Scientist: How does a small helical protein grip a surface where exposed aromatic rings sit among charged side chains and glycine-rich loops? It has to cover the greasy parts without stranding a charge. The target is a CN hydrolase domain-containing protein from unclassified Acidobacteriota.

Target sequence: MAKTGPDMQRVPEFNVGDLASPKAAMSVAISVVLRADEIPADSPDLIVFPEGISWDQIHFAAARHPHAAIVGGVDEGGRIRAALWHAGANRIDYRKIGTDGRTKGSGLLPQAWPVYEFDDRCVGVLLCMDIDFAVFSRAVVERIQSSQHPWKFLCVPANMGSYWFEGSNIGAHLAGMHVIVCNHTNFHQVRCASFVTNTTGSKIHIQENHEPIHVKLPAPV

Starting 94-residue minibinder: MVDLDDVDDLDDMEEDVKKLKKKLEQGKNLSADDVIEAIAEILGLDPDEVKEALEEFAEDKGFSLEEVYKLVLNPDQIYRFVWIIAIFKEYKNL

The predicted pose of the binder on its target:
Amino acid sequence: MAKTGPDMQRVPEFNVGDLASPKAAMSVAISVVLRADEIPADSPDLIVFPEGISWDQIHFAAARHPHAAIVGGVDEGGRIRAALWHAGANRIDYRKIGTDGRTKGSGLLPQAWPVYEFDDRCVGVLLCMDIDFAVFSRAVVERIQSSQHPWKFLCVPANMGSYWFEGSNIGAHLAGMHVIVCNHTNFHQVRCASFVTNTTGSKIHIQENHEPIHVKLPAPV
Amino acid sequence: MVDLDDVDDLDDMEEDVKKLKKKLEQGKNLSADDVIEAIAEILGLDPDEVKEALEEFAEDKGFSLEEVYKLVLNPDQIYRFVWIIAIFKEYKNL
Repeated sequence: MAKTGPDMQRVPEFNVGDLASPKAAMSVAISVVLRADEIPADSPDLIVFPEGISWDQIHFAAARHPHAAIVGGVDEGGRIRAALWHAGANRIDYRKIGTDGRTKGSGLLPQAWPVYEFDDRCVGVLLCMDIDFAVFSRAVVERIQSSQHPWKFLCVPANMGSYWFEGSNIGAHLAGMHVIVCNHTNFHQVRCASFVTNTTGSKIHIQENHEPIHVKLPAPV
Repeated sequence: MVDLDDVDDLDDMEEDVKKLKKKLEQGKNLSADDVIEAIAEILGLDPDEVKEALEEFAEDKGFSLEEVYKLVLNPDQIYRFVWIIAIFKEYKNL
């Protein structure tokens, strides 16, 4: 049991459920989109929206793509709630902790790390600037890194004019997972960068022009 | 010290940060130490506690402390730094 925060206890070494999945899927299809109508008819496995979307967009995407995991930052009256929607429900309970002054922060860590394991994958969510809160972001990253699932994803719904990924040791801190940032918004006029990384921190798909990313990642070796 | 569970404290904090942001935007000759003291006053902390939080941020991101001090002078970053400091202080003993 974690001492004073969300449960940080690692998965036991003999978790039978994890051992029943001997192979990862051959590939994972990812869409990074601003709106649900940008998602291809051939359903992706993972859909990542930015910060500032509506529950209507999440529900519309879920109705059309019922097997996808759907991630986003939902605007609930000026407060942001993380969505990680899969199989008919939001699988995490995480409200954005801080703010840049355009929304209101909760000031509270979530009761459980916003990480969801299903099938052959582990998906975690960090909302925008909350990635900069080391006591929280490091714990979420370590929880993902400790997963026995072969696919590991960190999804970052964002609405930021700049990101300090280039100025940090991102490869060392985020090793072993694909990082997916959706930083597409009509509110940013200067820079809008969304990207997907490989598992060593290198960006393998980048969009700076409000266009979606549609990518198929090969199964991990 | 700001109580992050208290909506009125959060509202007061955010209003004070808005005023600090405006001072930075107006091109006032504020040093990093001036901003650190302003943040400490806003959050009800000692300036050394603010510096401790900034040192942790620098280590986490791989920045030098000098680079972080330059960043706190950027008005577009001030809300972010106030929240970084507040969250660190509240939860550093987790």

Colleague: Every structure and outcome here is a prediction, and none is a measurement. At the start, the binder's fifth helix lays W83, I84 and I87 against target F133, while binder K61 and R80 pair with target D132. Binder D11 and E14 form salt bridges with target K104.

Scientist: What happens with E67K and L73K?

Colleague: The pair is computed to be favorable, and this candidate becomes the parent, the design that new mutations are built on and compared with. Neither position, both in helix 4, holds a steady target contact before or after, though binder Q77 gains a hydrogen bond to target S162. Making an acidic binder less negative may help, but the contacts don't settle it.

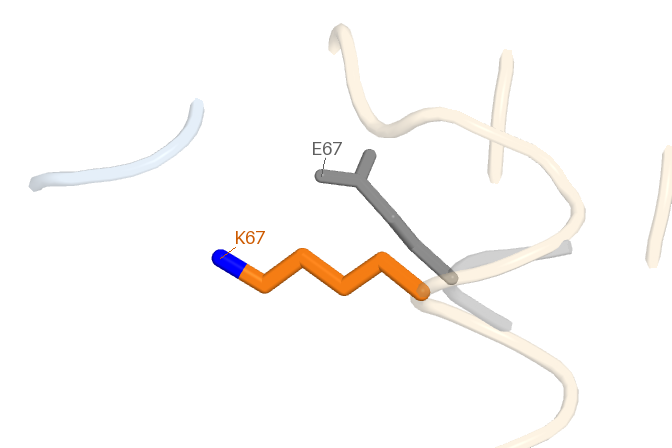
E67K, with no target residue near enough to draw; close-ups show the old side chain in gray, the new in orange and target residues in blue. The close-ups each come from a single predicted structure, whose polar contacts are dashed; some don't hold up in repeat predictions, and the text doesn't count them.

Scientist: And D60F, in helix 3?

Colleague: It is predicted to stabilize the complex and is carried forward. The aspartate touched target A134 and paired with R138. The phenylalanine gives up that salt bridge but lies against target D132, A134, R138 and H173, so broader packing probably outweighs the charge pair. Nearby, binder F57, F63 and L71 leave target W164, while binder K61 and G62 gain hydrogen bonds to that loop.

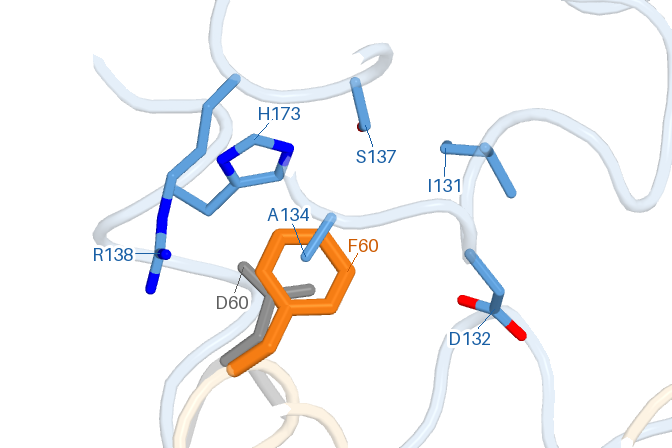
D60F among target D132, A134, R138 and H173.

Scientist: What about Y79I with E90K, both in helix 5?

Colleague: The predicted effect is neutral, so the parent stays. Isoleucine keeps the tyrosine's contacts with target D100 and G101 and adds T99, while K90 just grazes target G107 and L108. The salt bridges to target K104 disappear, with no net cost in this combination.

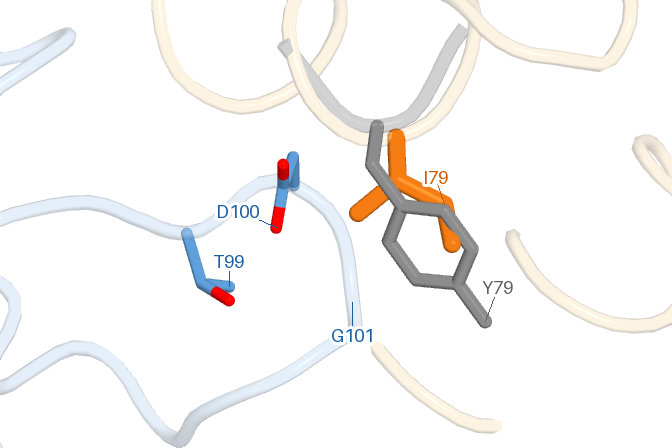
Y79I beside target T99, D100 and G101.

Scientist: How does E14D fare in helix 1?

Colleague: It is expected to hurt and is dropped. Aspartate keeps the charge but is a carbon shorter, and it no longer reaches target K104. Binder D11 loses its bridge too, and binder L71 leaves target Y163. Since the previous candidate tolerates losing those bridges, the trouble may be losing them with nothing in return.

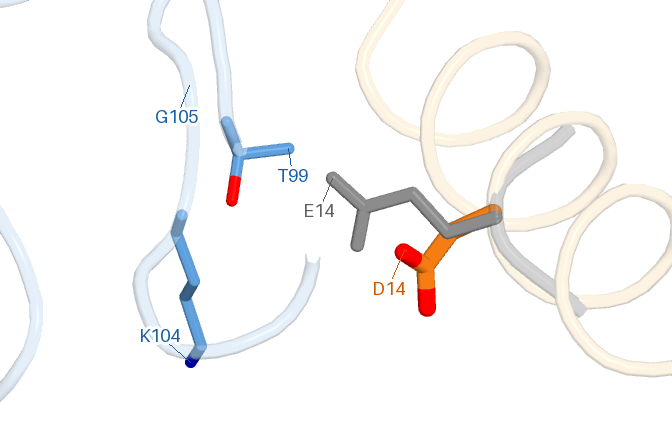
E14D near target T99, K104 and G105.

Scientist: Suppose we combine L10Y, K61I and L71W.

Colleague: That candidate is much less likely to bind, by the model, and it sits differently on the target. Y10 gains a hydrogen bond to the backbone of target G107, and W71 meets target Y163 as the leucine did. Isoleucine at 61, however, cannot keep the lysine's salt bridge to target D132 or its hydrogen bond to the W164 backbone. That is a plausible cause, though no candidate isolates it.

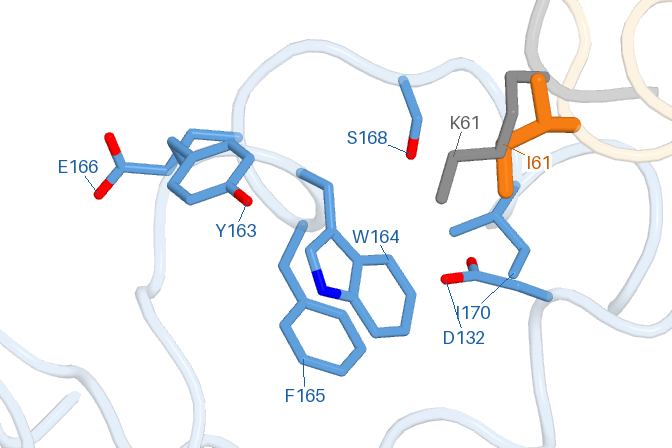
K61I near target D132, W164, S168 and I170.

Scientist: And L65I, in helix 4?

Colleague: The computed outcome is about the same, and the parent is kept. Neither isomer makes lasting contact with the target.

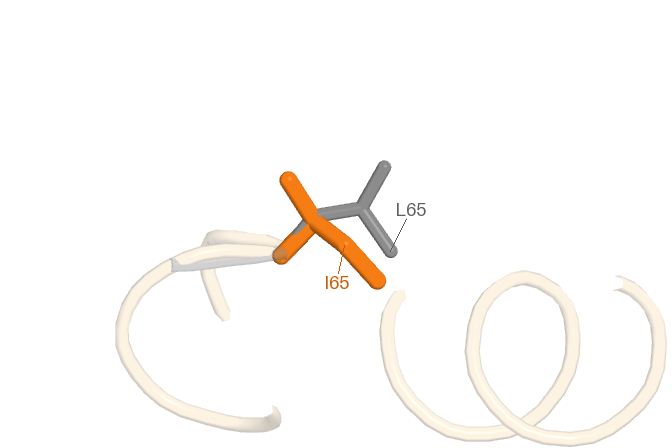
L65I, with no target residue within drawing range.

Scientist: What do W83Y and I84V do in helix 5?

Colleague: Together they are predicted to destabilize the complex. Tyrosine still meets target I97, G98, T99 and F133, but loses the tryptophan's reach to G105 and G107. Valine keeps the isoleucine's contact with F133. Both side chains shrink, so they probably fill this surface less completely, and either could be responsible.

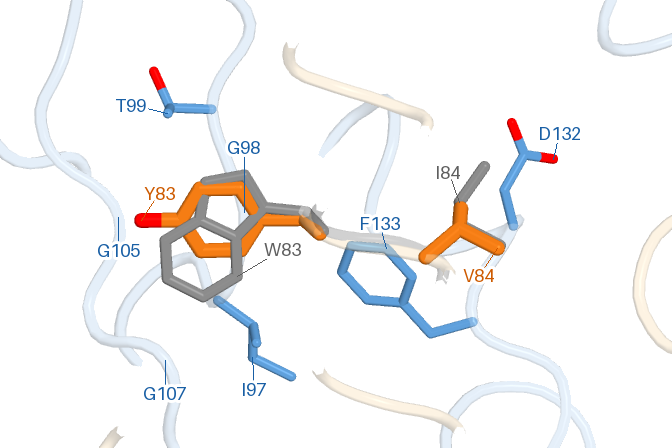
W83Y and I84V against target I97, G98, T99, G105, G107 and F133.

Scientist: How about G62H, Y79K and K92V?

Colleague: The set is computed to be strongly unfavorable, with no reliable placement on the target, so there are no new contacts to read. In the parent, the G62 backbone hydrogen-bonds to target S168, Y79 rests on target D100 and G101, and K92 only brushes target V135. Histidine may not suit a loop shape that glycine allows, but that is conjecture.

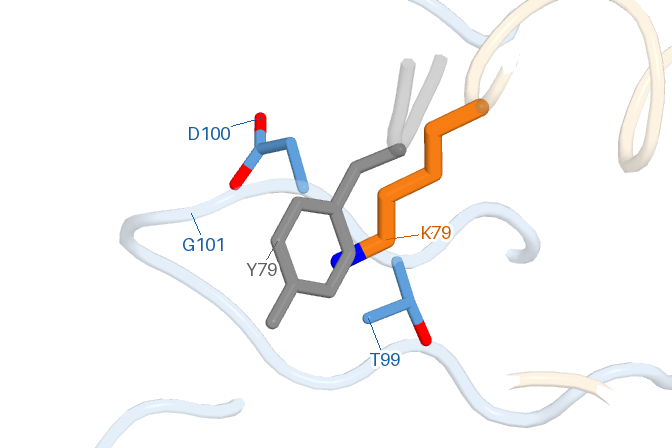
Y79K with target T99, D100 and G101.

Scientist: And Y79K with E59Y instead?

Colleague: This is expected to hurt badly, and the binder shifts position. Residue 59 trades its backbone hydrogen bond to target N169 for one to H173, and its new ring meets R138 and H173. Binder F60 comes off target D132, so the tyrosine may be displacing its neighbor. K79 loses the contacts Y79 had and finds no steady partner, not even acidic target D100.

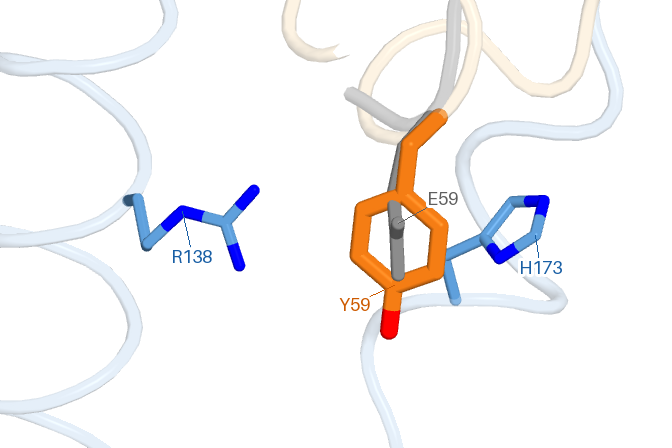
E59Y near target R138 and H173, with the old binder laid onto the new pose.

Scientist: What comes of D5M, F60Q and R80D?

Colleague: Binding is far less likely, by the model, and no trustworthy arrangement emerges. Binder D5 only skimmed target L108, but the other mutations remove the F60 ring and the packing of R80 on target M129 and W164. Aspartate at 80 would also put a negative charge near target D132, which could repel it.

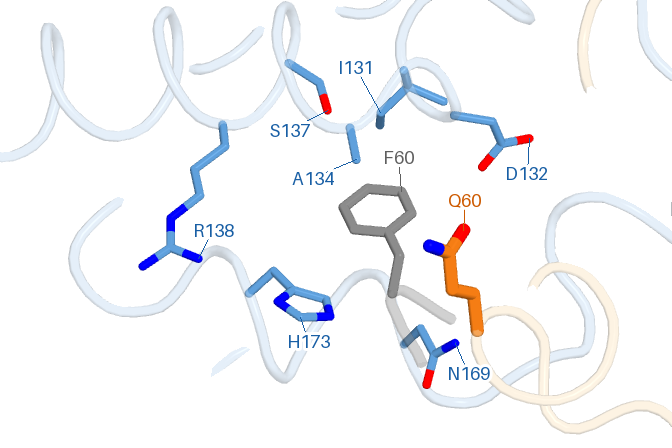
F60Q with target D132, A134, R138 and H173.

Scientist: Take D11E, F60E and L71P.

Colleague: They are predicted to destabilize the complex severely, leaving its geometry uncertain. In the parent, D11 pairs with target K104, F60 covers the patch around target A134, and L71 touches target Y163. Besides the lost ring, proline may disrupt helix 4, as it lacks the backbone NH that helical hydrogen bonding needs.

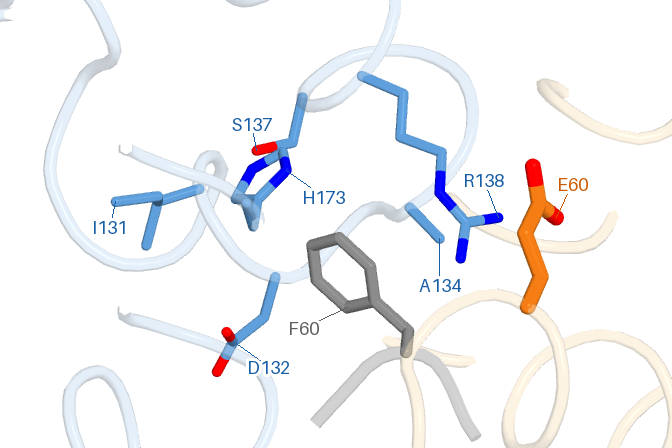
F60E near target D132, A134, R138 and H173, with the variant laid onto the earlier design's pose.

Scientist: What about E14M, N74K and E90K?

Colleague: These are expected to help, and the candidate becomes the parent. Residue 14 exchanges its salt bridge to target K104 for methionine packing on T99, and binder D11 lets go of K104 as well. K74 stays clear of the target, like the asparagine before it, and K90 lightly touches target G107 and L108. Binder W83 gains a hydrogen bond to the T99 backbone. Unlike aspartate, methionine offers a replacement contact, but the credit belongs to the set.

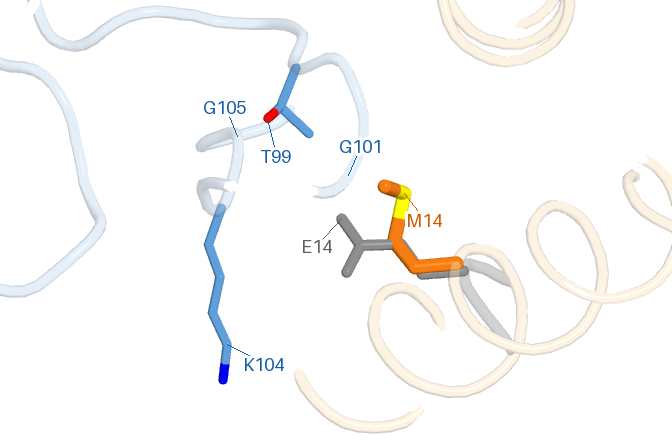
E14M beside target T99, G101, K104 and G105.

Scientist: And D5L, L10F and Y79L on that parent?

Colleague: They are computed to be highly unfavorable. L5 settles onto target L108, F10 moves to target T99, and L79 touches target T99 and D100 but not G101. Binder W83 loses its hydrogen bond to T99, perhaps through crowding. The contacts don't explain so large a drop, but added hydrophobic contact is evidently no guarantee.

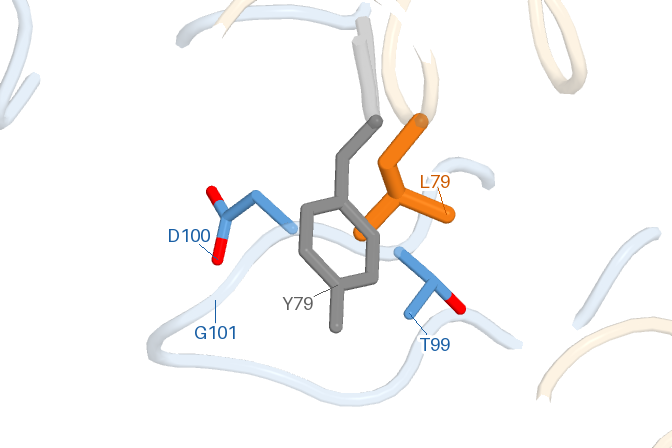
Y79L next to target T99, D100 and G101.

Scientist: What does the charge reversal E59R do?

Colleague: It is expected neither to help nor to hurt, so the parent stands. Both residues hydrogen-bond to target N169 through their backbone, which probably explains why the charge matters so little.

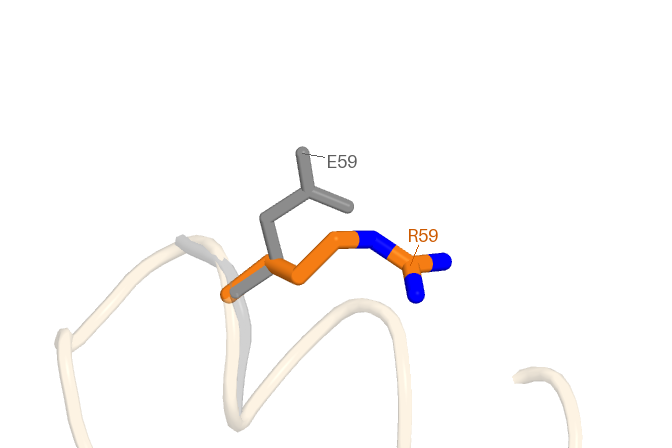
E59R, with no target residue close enough to show.

Scientist: How do R80L and Y91L fare?

Colleague: The model makes this candidate much less likely to bind and cannot place it with confidence. In the parent, R80 pairs with target D132 and lies against W164, while Y91 packs on target L109 and hydrogen-bonds to its backbone. Leucine side chains can supply neither polar interaction, which suggests that at least one of these helix 5 positions needs more than a greasy group.

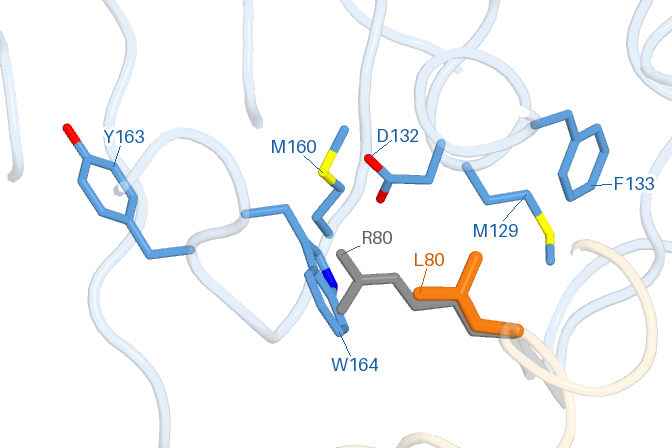
R80L among target M129, D132, F133 and W164.

Scientist: And L4Y, D5V and F60E?

Colleague: The combination is predicted to be strongly destabilizing. Y4 moves from target G107 to R95, S106 and L108, and V5 packs on L108. E60 forms a salt bridge with target R138, as the original aspartate did, but covers less than the ring. Binder E59 and K61 also lose hydrogen bonds to the target loop spanning W164 to N169. This fits a preference for phenylalanine at 60, though the other mutations may contribute.

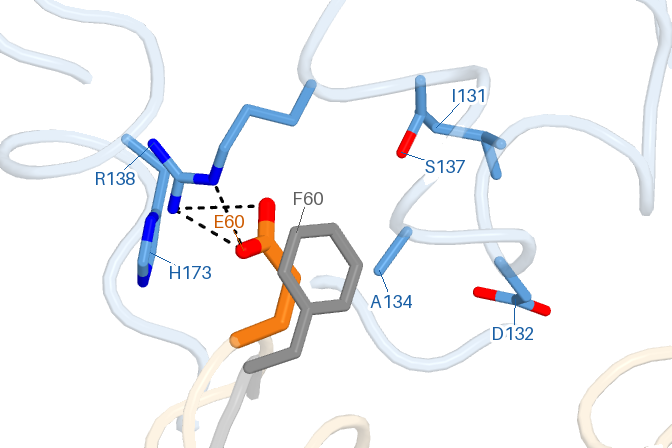
F60E beside target D132, A134, R138 and H173.

Scientist: What about D5N, E59Q and K90Q?

Colleague: They are computed to make little difference and are not kept. N5 still grazes target L108, Q59 retains the backbone bond to target N169, and Q90 gives up only a faint contact. Binder Y91 switches its hydrogen bond from target L109 to G107.

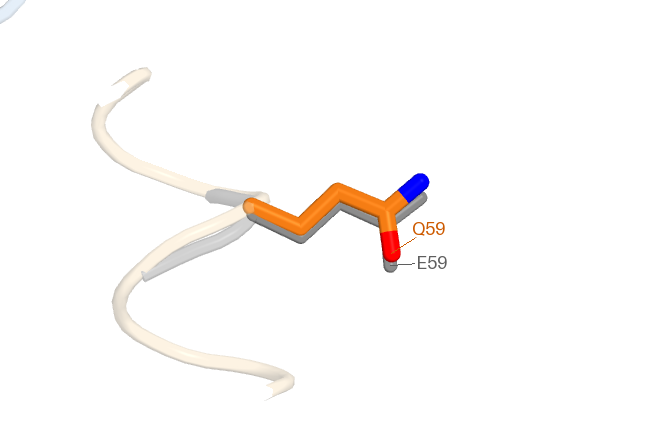
E59Q, with no target residue near enough to appear.

Scientist: Which design comes out best overall?

Colleague: The one carrying E14M, D60F, E67K, L73K, N74K and E90K. It is far more likely to bind than the starting design, by the model, and its interface is predicted with confidence. In this complex, binder K67 also forms a salt bridge with target E166.

Final sequence: MVDLDDVDDLDDMMEDVKKLKKKLEQGKNLSADDVIEAIAEILGLDPDEVKEALEEFAEFKGFSLEKVYKLVKKPDQIYRFVWIIAIFKKYKNL

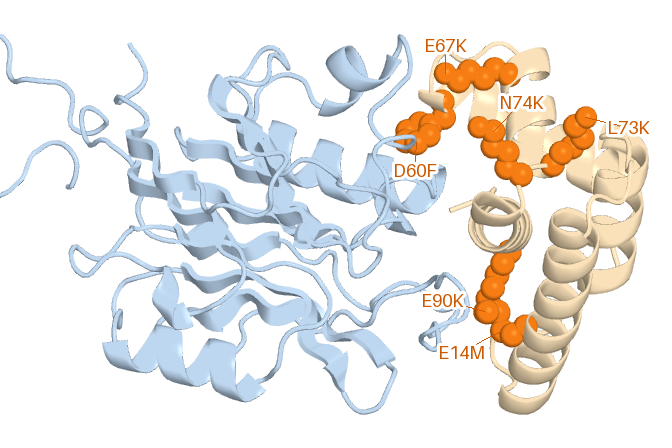
The final complex, with the target in pale blue, the binder in pale orange and side chains that differ from the start as orange spheres.

Scientist: So what does this target want from a binder?

Colleague: The predictions favor large hydrophobic side chains on helix 5, with W83, I84 and I87 over target F133 and its surroundings. They favor phenylalanine at binder position 60, against target A134, R138 and H173, the only gain traced to a single mutation. With less certainty, they favor positive K61 and R80 beside target D132, glycine at 62, a packing and hydrogen-bonding tyrosine at 91, methionine at 14 against target T99, and lysines at 67, 73, 74 and 90.

Binder position 59 tolerates arginine or glutamine, and 65 tolerates isoleucine. The predictions argue against shrinking 83 and 84 together or shortening 14 to aspartate. Judging only from combined mutations, they also disfavor polar replacements at 60, lysine at 79, proline in helix 4, and removing the positive charges that face target D132.